# Side-chain changes in a nanobody against BolA

The target was the cell division protein BolA from Gammaproteobacteria.

Target sequence: MESDKIKEMLASALGDCDIEVDITGNKLVLRLVSDIFEGLSQVKRQKKVYAILNDMVTSGEVHAVTMYTSTPREIGR

Starting nanobody, numbered sequentially along the chain: QVQLQESGGGLVQAGGSLRLSCAVSGIIISRNNMYWYRQAPGKQRELVAIIFANGNILYADSAKGRFTISRDNTKNTVYLQMDNLKPEDTAVYYCNADYRGEEYWGQGTQVTVSS

All structures and binding effects here are computational estimates that only experiments could confirm.

## N56S, N96D and E103L

We began with the binder's Asn56, in CDR2, which hydrogen-bonded to target Asn54 and Thr58 and rested against Val57. In CDR3, Asn96 hydrogen-bonded to target Lys47, while Glu103 grazed target Val43 and Lys44.

Predicted binding was reduced. Ser56 kept target Asn54 and Val57, and Leu103 leaned on both lysines. Asp96 formed a salt bridge with Lys47, but the binder's Asp98 lost its own, suggesting that the two acids competed for one charge.

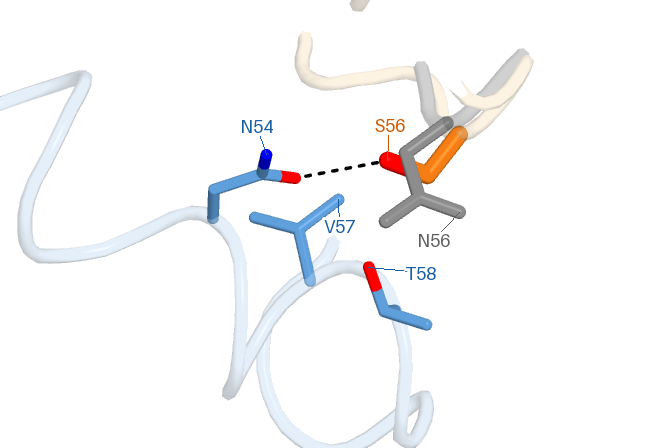
N56S beside target Asn54, Val57 and Thr58, with the old side chain gray, the new one orange and target residues blue. Only one of the repeated predictions is pictured each time, with dashes for its possible hydrogen bonds; the discussion ignores those that don't recur across predictions.

## N56S and Y59F

Here the same serine replaced Asn56, alongside a change at CDR2's Tyr59, whose backbone paired with target His63 and Val65.

This design came out ahead in the prediction and became the best design so far. Phe59 preserved the pairing, although binder Asp61 lost its backbone bond to target Val65. Ser56 bonded to target Asn54, while the binder's own Asn54 now reached target Thr58. The shorter serine may have let the loop settle, but neither change was tested alone.

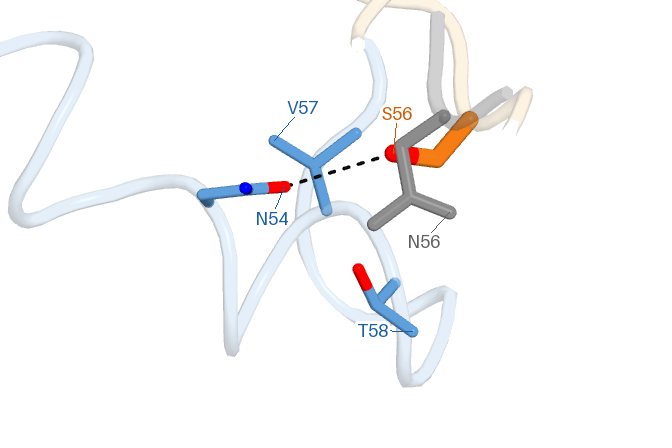
N56S with target Asn54, Val57 and Thr58.

## S56N and F59H

Asparagine returned in place of Ser56, which touched target Asn54 and Val57, and histidine replaced the backbone-paired Phe59.

Predicted binding fell sharply. Yet Asn56 recovered its original hydrogen bonds and His59 kept the pairing, so the contacts did not explain the loss. More hydrogen bonds did not guarantee a better design.

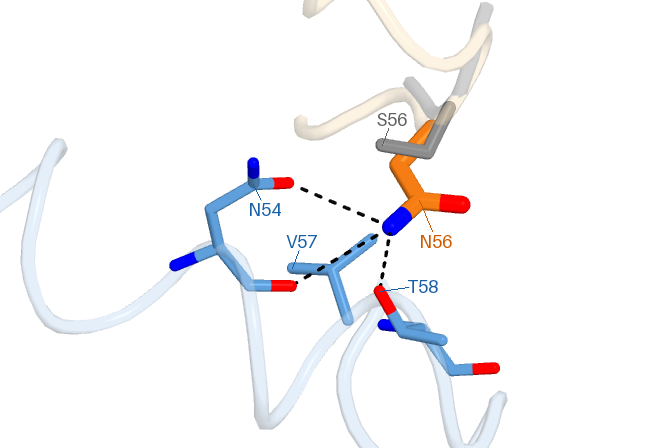
S56N with target Asn54, Val57 and Thr58.

## Y35K, L58W and F59I

The binder's Tyr35, in CDR1, lay against target Lys47 and Tyr50. Leu58, next to the backbone-paired Phe59 in CDR2, nestled among target Val57, His63, Ala64 and Val65.

These changes were predicted to destabilize the complex greatly, leaving no reliable binding arrangement. Lysine may have repelled target Lys47, and tryptophan may have overfilled the leucine's space.

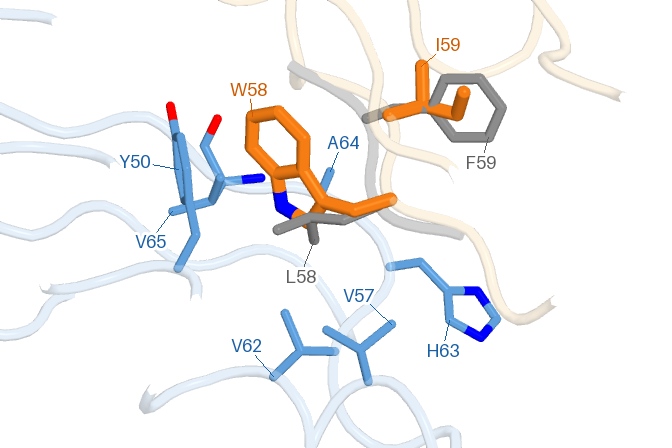
L58W and F59I laid onto the earlier design's pose, near target Val57 and Val62 through Val65.

## L58F and F59Y

Phenylalanine took Leu58's place between target Val57 and the strand around Ala64, while the backbone-paired Phe59 reverted to tyrosine.

We obtained a design expected to be a much weaker binder, with no trustworthy placement. Since the starting design had accommodated Tyr59, the rigid ring at 58 was the likelier problem.

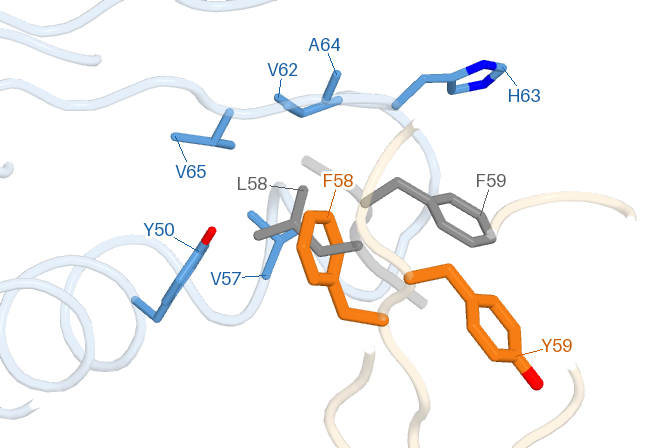
L58F and F59Y near target Tyr50, Val57 and Val62 through Val65.

## N54V and E103I

Two polar binder residues became hydrophobic: CDR2's Asn54, which hydrogen-bonded to target Thr58, and Glu103, which skimmed target Val43, Lys44 and Lys47.

The pair was predicted to be very harmful. Val54 lost the hydrogen bond, and Ile103 packed against target Lys44. Removing an acid near two lysines may have cost favorable electrostatics.

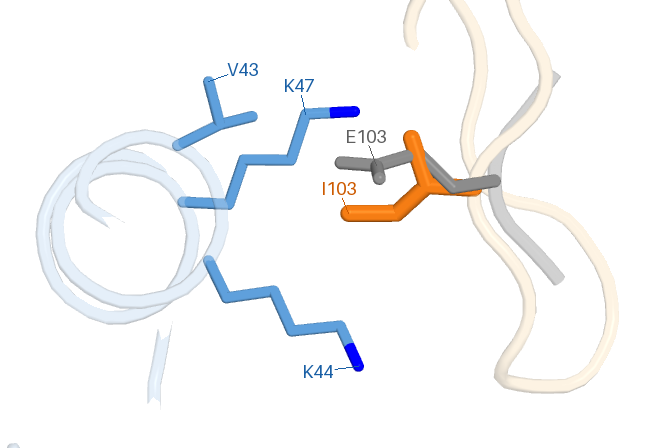
E103I with target Val43, Lys44 and Lys47.

## Y35W and S56T

Next we had larger side chains at Tyr35, against target Lys47 and Tyr50, and at Ser56, beside target Asn54 and Val57.

This design fell far behind in the prediction. Trp35 kept the same partners, but Thr56 turned to target Thr58, bonding to its backbone, and binder Asn54 lost its bond to that residue. The added bulk may have shifted the loop.

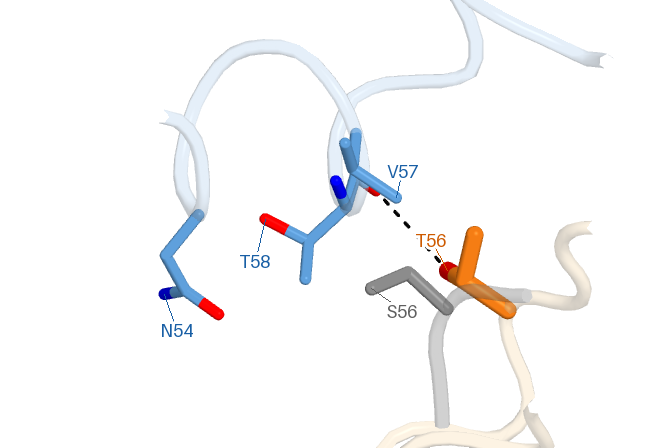
S56T with target Asn54, Val57 and Thr58.

## N54S and F59T

Small hydroxyl-bearing residues replaced binder Asn54, bonded to target Thr58, and Phe59, paired with target His63 and Val65.

Predicted binding was greatly reduced. Ser54 hardly reached the target, Thr59 paired only with His63, and binder Lys64 lost touch with target Ala64. The ring at 59 may have helped hold this stretch of backbone in position.

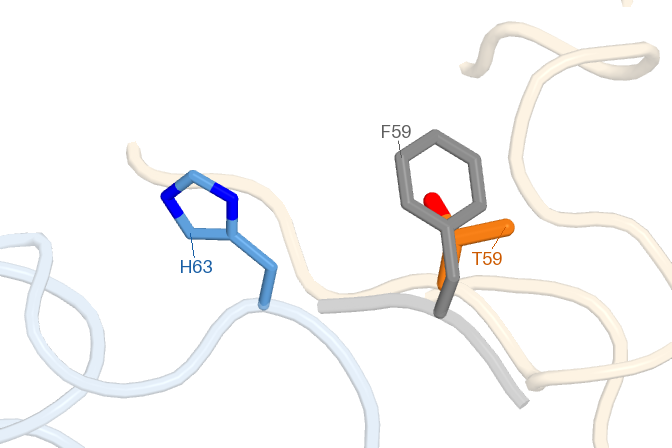
F59T beside target His63.

## F52R and I57L

In CDR2, Phe52 covered target Asn54 and Val57, whereas Ile57 only brushed target Val57 and His63.

The changes were predicted to be strongly destabilizing, and the model could not place the binder confidently. A flexible, charged arginine was plausibly a poor substitute for a ring against valine.

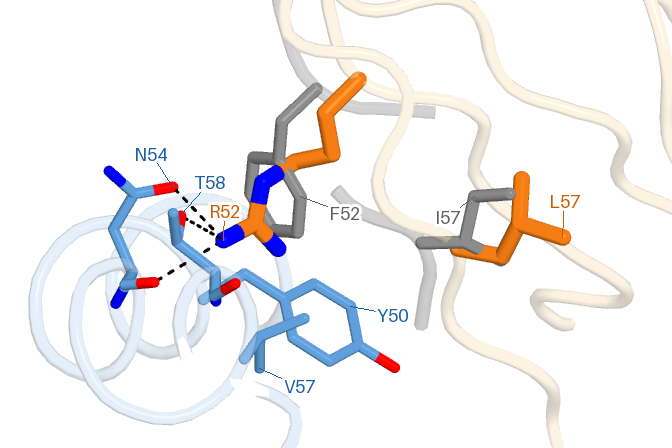
F52R and I57L near target Tyr50, Asn54, Val57 and Thr58.

## I50F, L58I and E103D

CDR2's Ile50 rested on target Tyr50, Leu58 sat between target Val57 and the strand, and Glu103 lay loosely near target Lys44 and Lys47.

This combination was expected to bind far more weakly and had no dependable pose. Phe50 may have crowded the target's tyrosine, or isoleucine's earlier branching may have fitted poorly at 58.

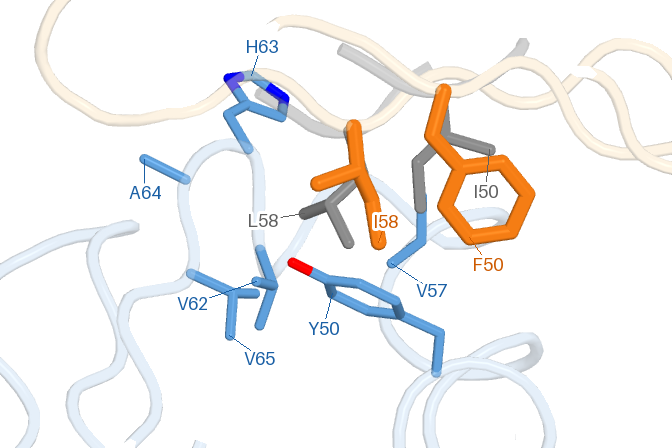
L58I and I50F near target Tyr50, Val57 and Val62 through Val65.

## S56T and L58V

Threonine again replaced Ser56, beside target Asn54 and Val57, while valine shortened Leu58, which spanned target Val57, His63, Ala64 and Val65.

The prediction put this design far behind. Thr56 again moved to target Thr58, and Val58 retained only Ala64 and Val65. Valine was apparently too short to bridge the target's helix and strand.

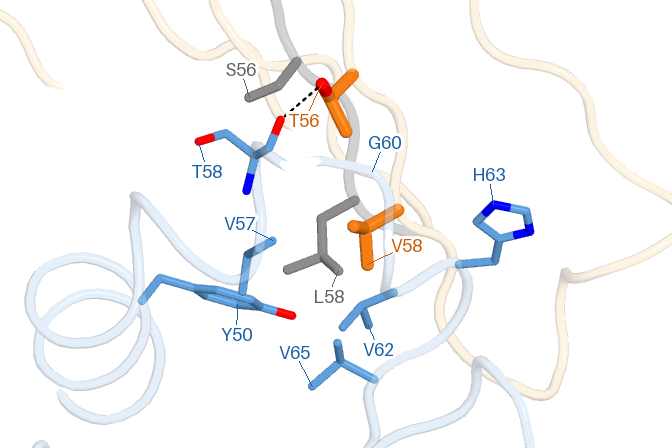
L58V and S56T near target Val57, Thr58, His63 and Val65.

## F52Y, N54A and I57A

Phe52, lying on target Asn54 and Val57, gained a hydroxyl. Alanines replaced binder Asn54, bonded to target Thr58, and Ile57, which scarcely met the target.

Predicted binding improved, making this the best design so far. Tyr52 kept the ring's packing and added a hydrogen bond to the backbone of target Tyr50. Both alanines made only glancing contact, and Ser56 now bonded to target Thr58. The new tyrosine bond was an attractive explanation, though the alanines could have contributed. Evidently the binder's Asn54 was dispensable in this setting.

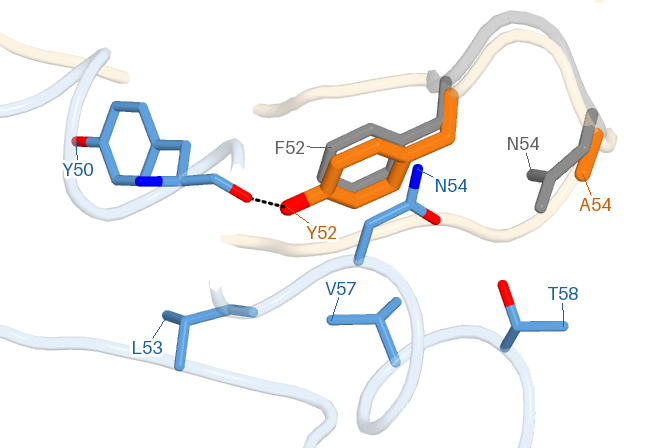
F52Y and N54A near target Tyr50, Asn54, Val57 and Thr58.

## Y52F, L58Y and N96Q

This design removed the hydroxyl linking Tyr52 to target Tyr50, enlarged Leu58 beside target Val57, and lengthened Asn96, which bonded to target Lys47.

Predicted binding dropped steeply, with no convincing arrangement of the complex. Phe52 had been accommodated before, so suspicion fell more on the ring at 58 or the longer amide.

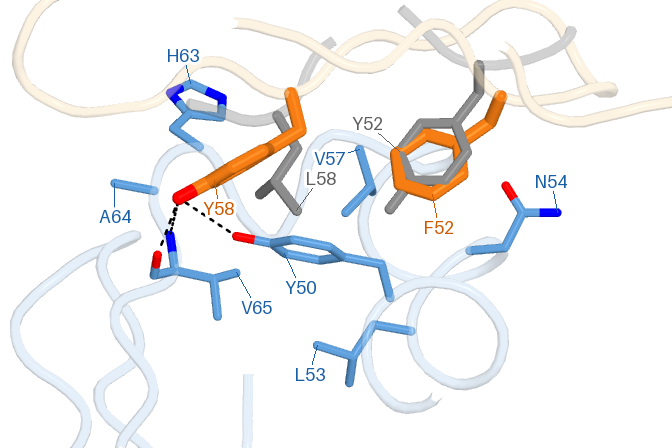
L58Y and Y52F near target Tyr50, Asn54, Val57 and His63 through Val65.

## Y35W, Y52T and S56N

Tyr35 now touched target Lys47, Tyr52 engaged target Tyr50, Asn54 and Val57, and Ser56 met target Val57 and Thr58.

Changing all three was predicted to be very harmful. Trp35 added contact with target Tyr50, but Thr52 hardly reached the helix, Asn56 only packed against Thr58, and binder Leu47 left target Tyr50. Losing the ring at 52 probably loosened the fit.

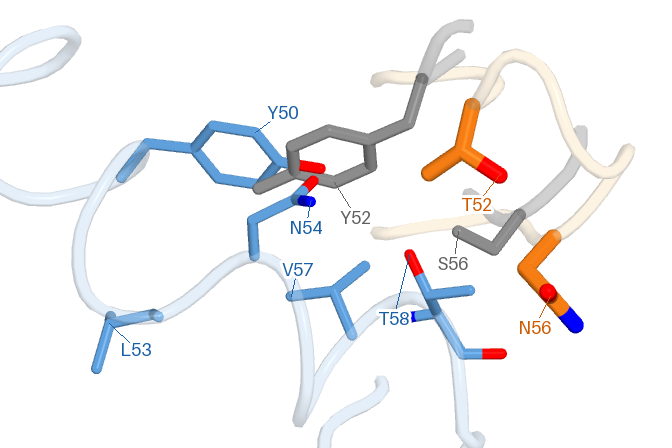
S56N and Y52T near target Tyr50, Asn54, Val57 and Thr58.

## Y35W and A97Y

Both changes added bulk near target Lys47, which Tyr35 leaned on and CDR3's Ala97 only grazed.

The result was expected to be a much weaker binder. Trp35 reached target Tyr50, Tyr97 remained peripheral, and binder Glu103 gained a salt bridge with target Lys47. These contacts offered no clear reason for the decline.

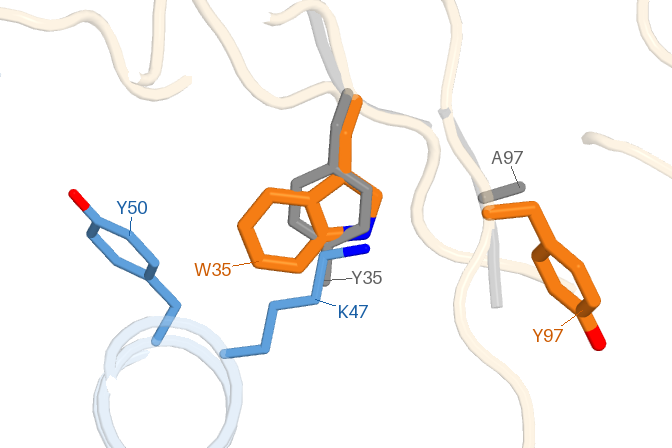
Y35W and A97Y with target Lys47 and Tyr50.

## Y35W, A54L and F59Y

Larger residues replaced Tyr35 against target Lys47, Ala54 at the fringe of target Thr58, and the backbone-paired Phe59.

Together they were predicted to destabilize the complex severely. Tyr59 kept the pairing, Leu54 found no steady partner, and Ser56 stopped packing against target Thr58. Trp35 again reached target Tyr50; its recurrence in poorer designs suggested excess bulk, though it never appeared alone.

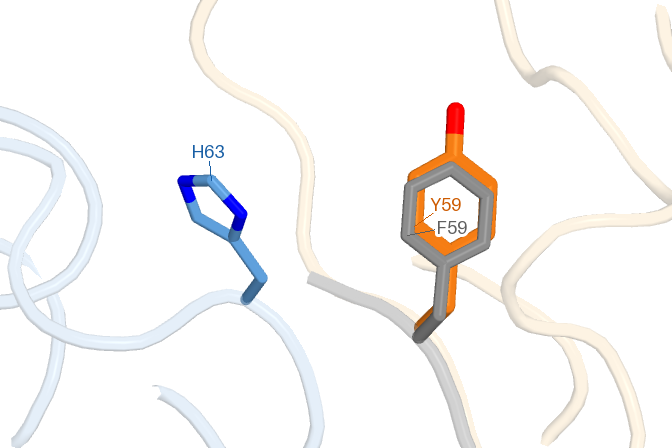
F59Y beside target His63.

## Y35A, F59L and E103T

This design removed the rings of Tyr35, against target Lys47, and Phe59, along the target strand, plus Glu103's charge near target Lys44.

Predicted binding was much reduced, and the binder's position became uncertain. Alanine probably left a gap beside the lysine, though the other changes could also have mattered.

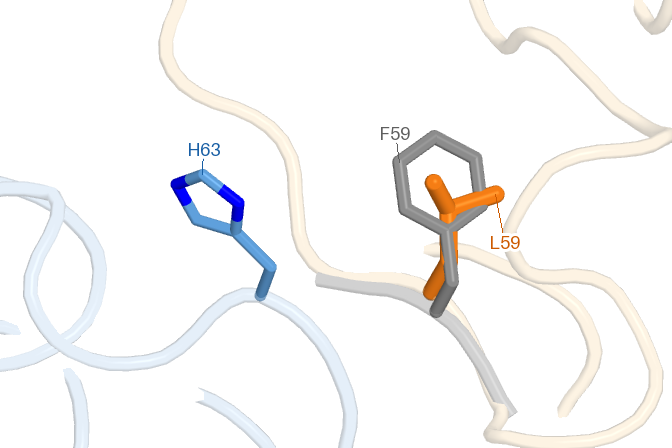
F59L beside target His63.

## Y35S, L58K and N96Q

Tyr35 and Asn96 both contacted target Lys47, while Leu58 occupied the largely nonpolar site by target Val57 and Val65.

Their replacements came out far behind in the prediction, without a credible pose. A charge in that site was probably costly, as was losing the ring at 35.

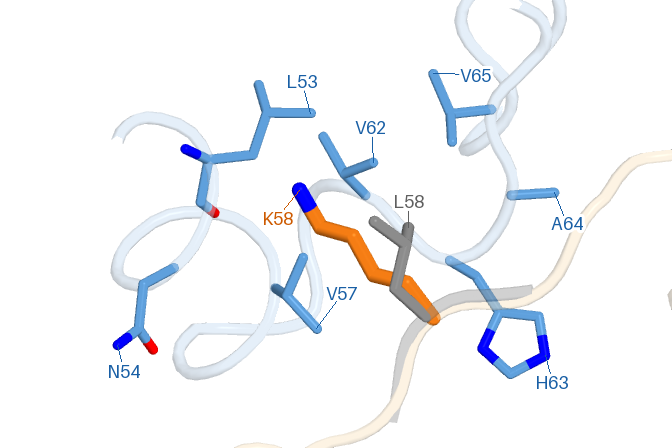
L58K laid onto the earlier design's pose, near target Val57 and Val62 through Val65.

## The best design overall

The best design carried F52Y, N54A, N56S, I57A and Y59F, all in CDR2. It was expected to be a much stronger binder than the start, and its interface was modelled with confidence.

Final sequence: QVQLQESGGGLVQAGGSLRLSCAVSGIIISRNNMYWYRQAPGKQRELVAIIYAAGSALFADSAKGRFTISRDNTKNTVYLQMDNLKPEDTAVYYCNADYRGEEYWGQGTQVTVSS

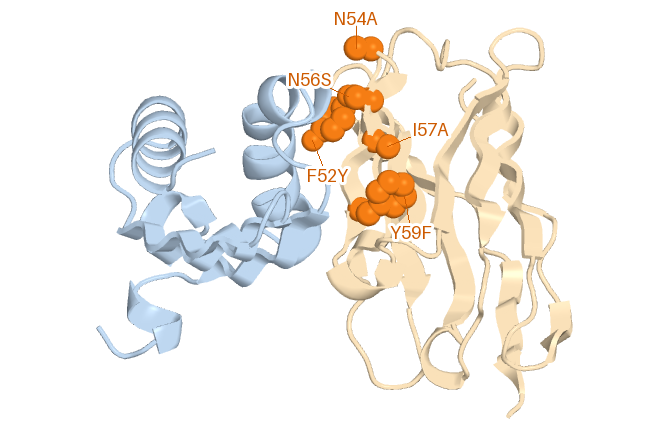
The final complex, with the target pale blue, the binder pale orange and side chains that differ from the start as orange spheres.

## What the predictions favor against BolA

Along the target's helical face, the predictions favor binder Tyr35, Asn96 and Asp98 around Lys47, framework Tyr37 and Trp105 against Val43, and Leu47 and Ile50 on target Tyr50. Binder position 52 suits an aromatic ring, preferably tyrosine, with a small serine at 56 and room for alanines at 54 and 57.

At the target's strand, they favor leucine at binder position 58 and phenylalanine at 59, whose backbone pairs with target His63 and Val65. Nearby, binder Asp61 supplies a salt bridge to target Lys27, and binder Lys64 bonds to target Asn26.

Because changes always came in groups, the warnings are tentative. The predictions argue against replacing the binder's Leu58 or Tyr35, losing the rings at 52 or 59, putting threonine at 56, or adding a second acid at 96 beside Asp98.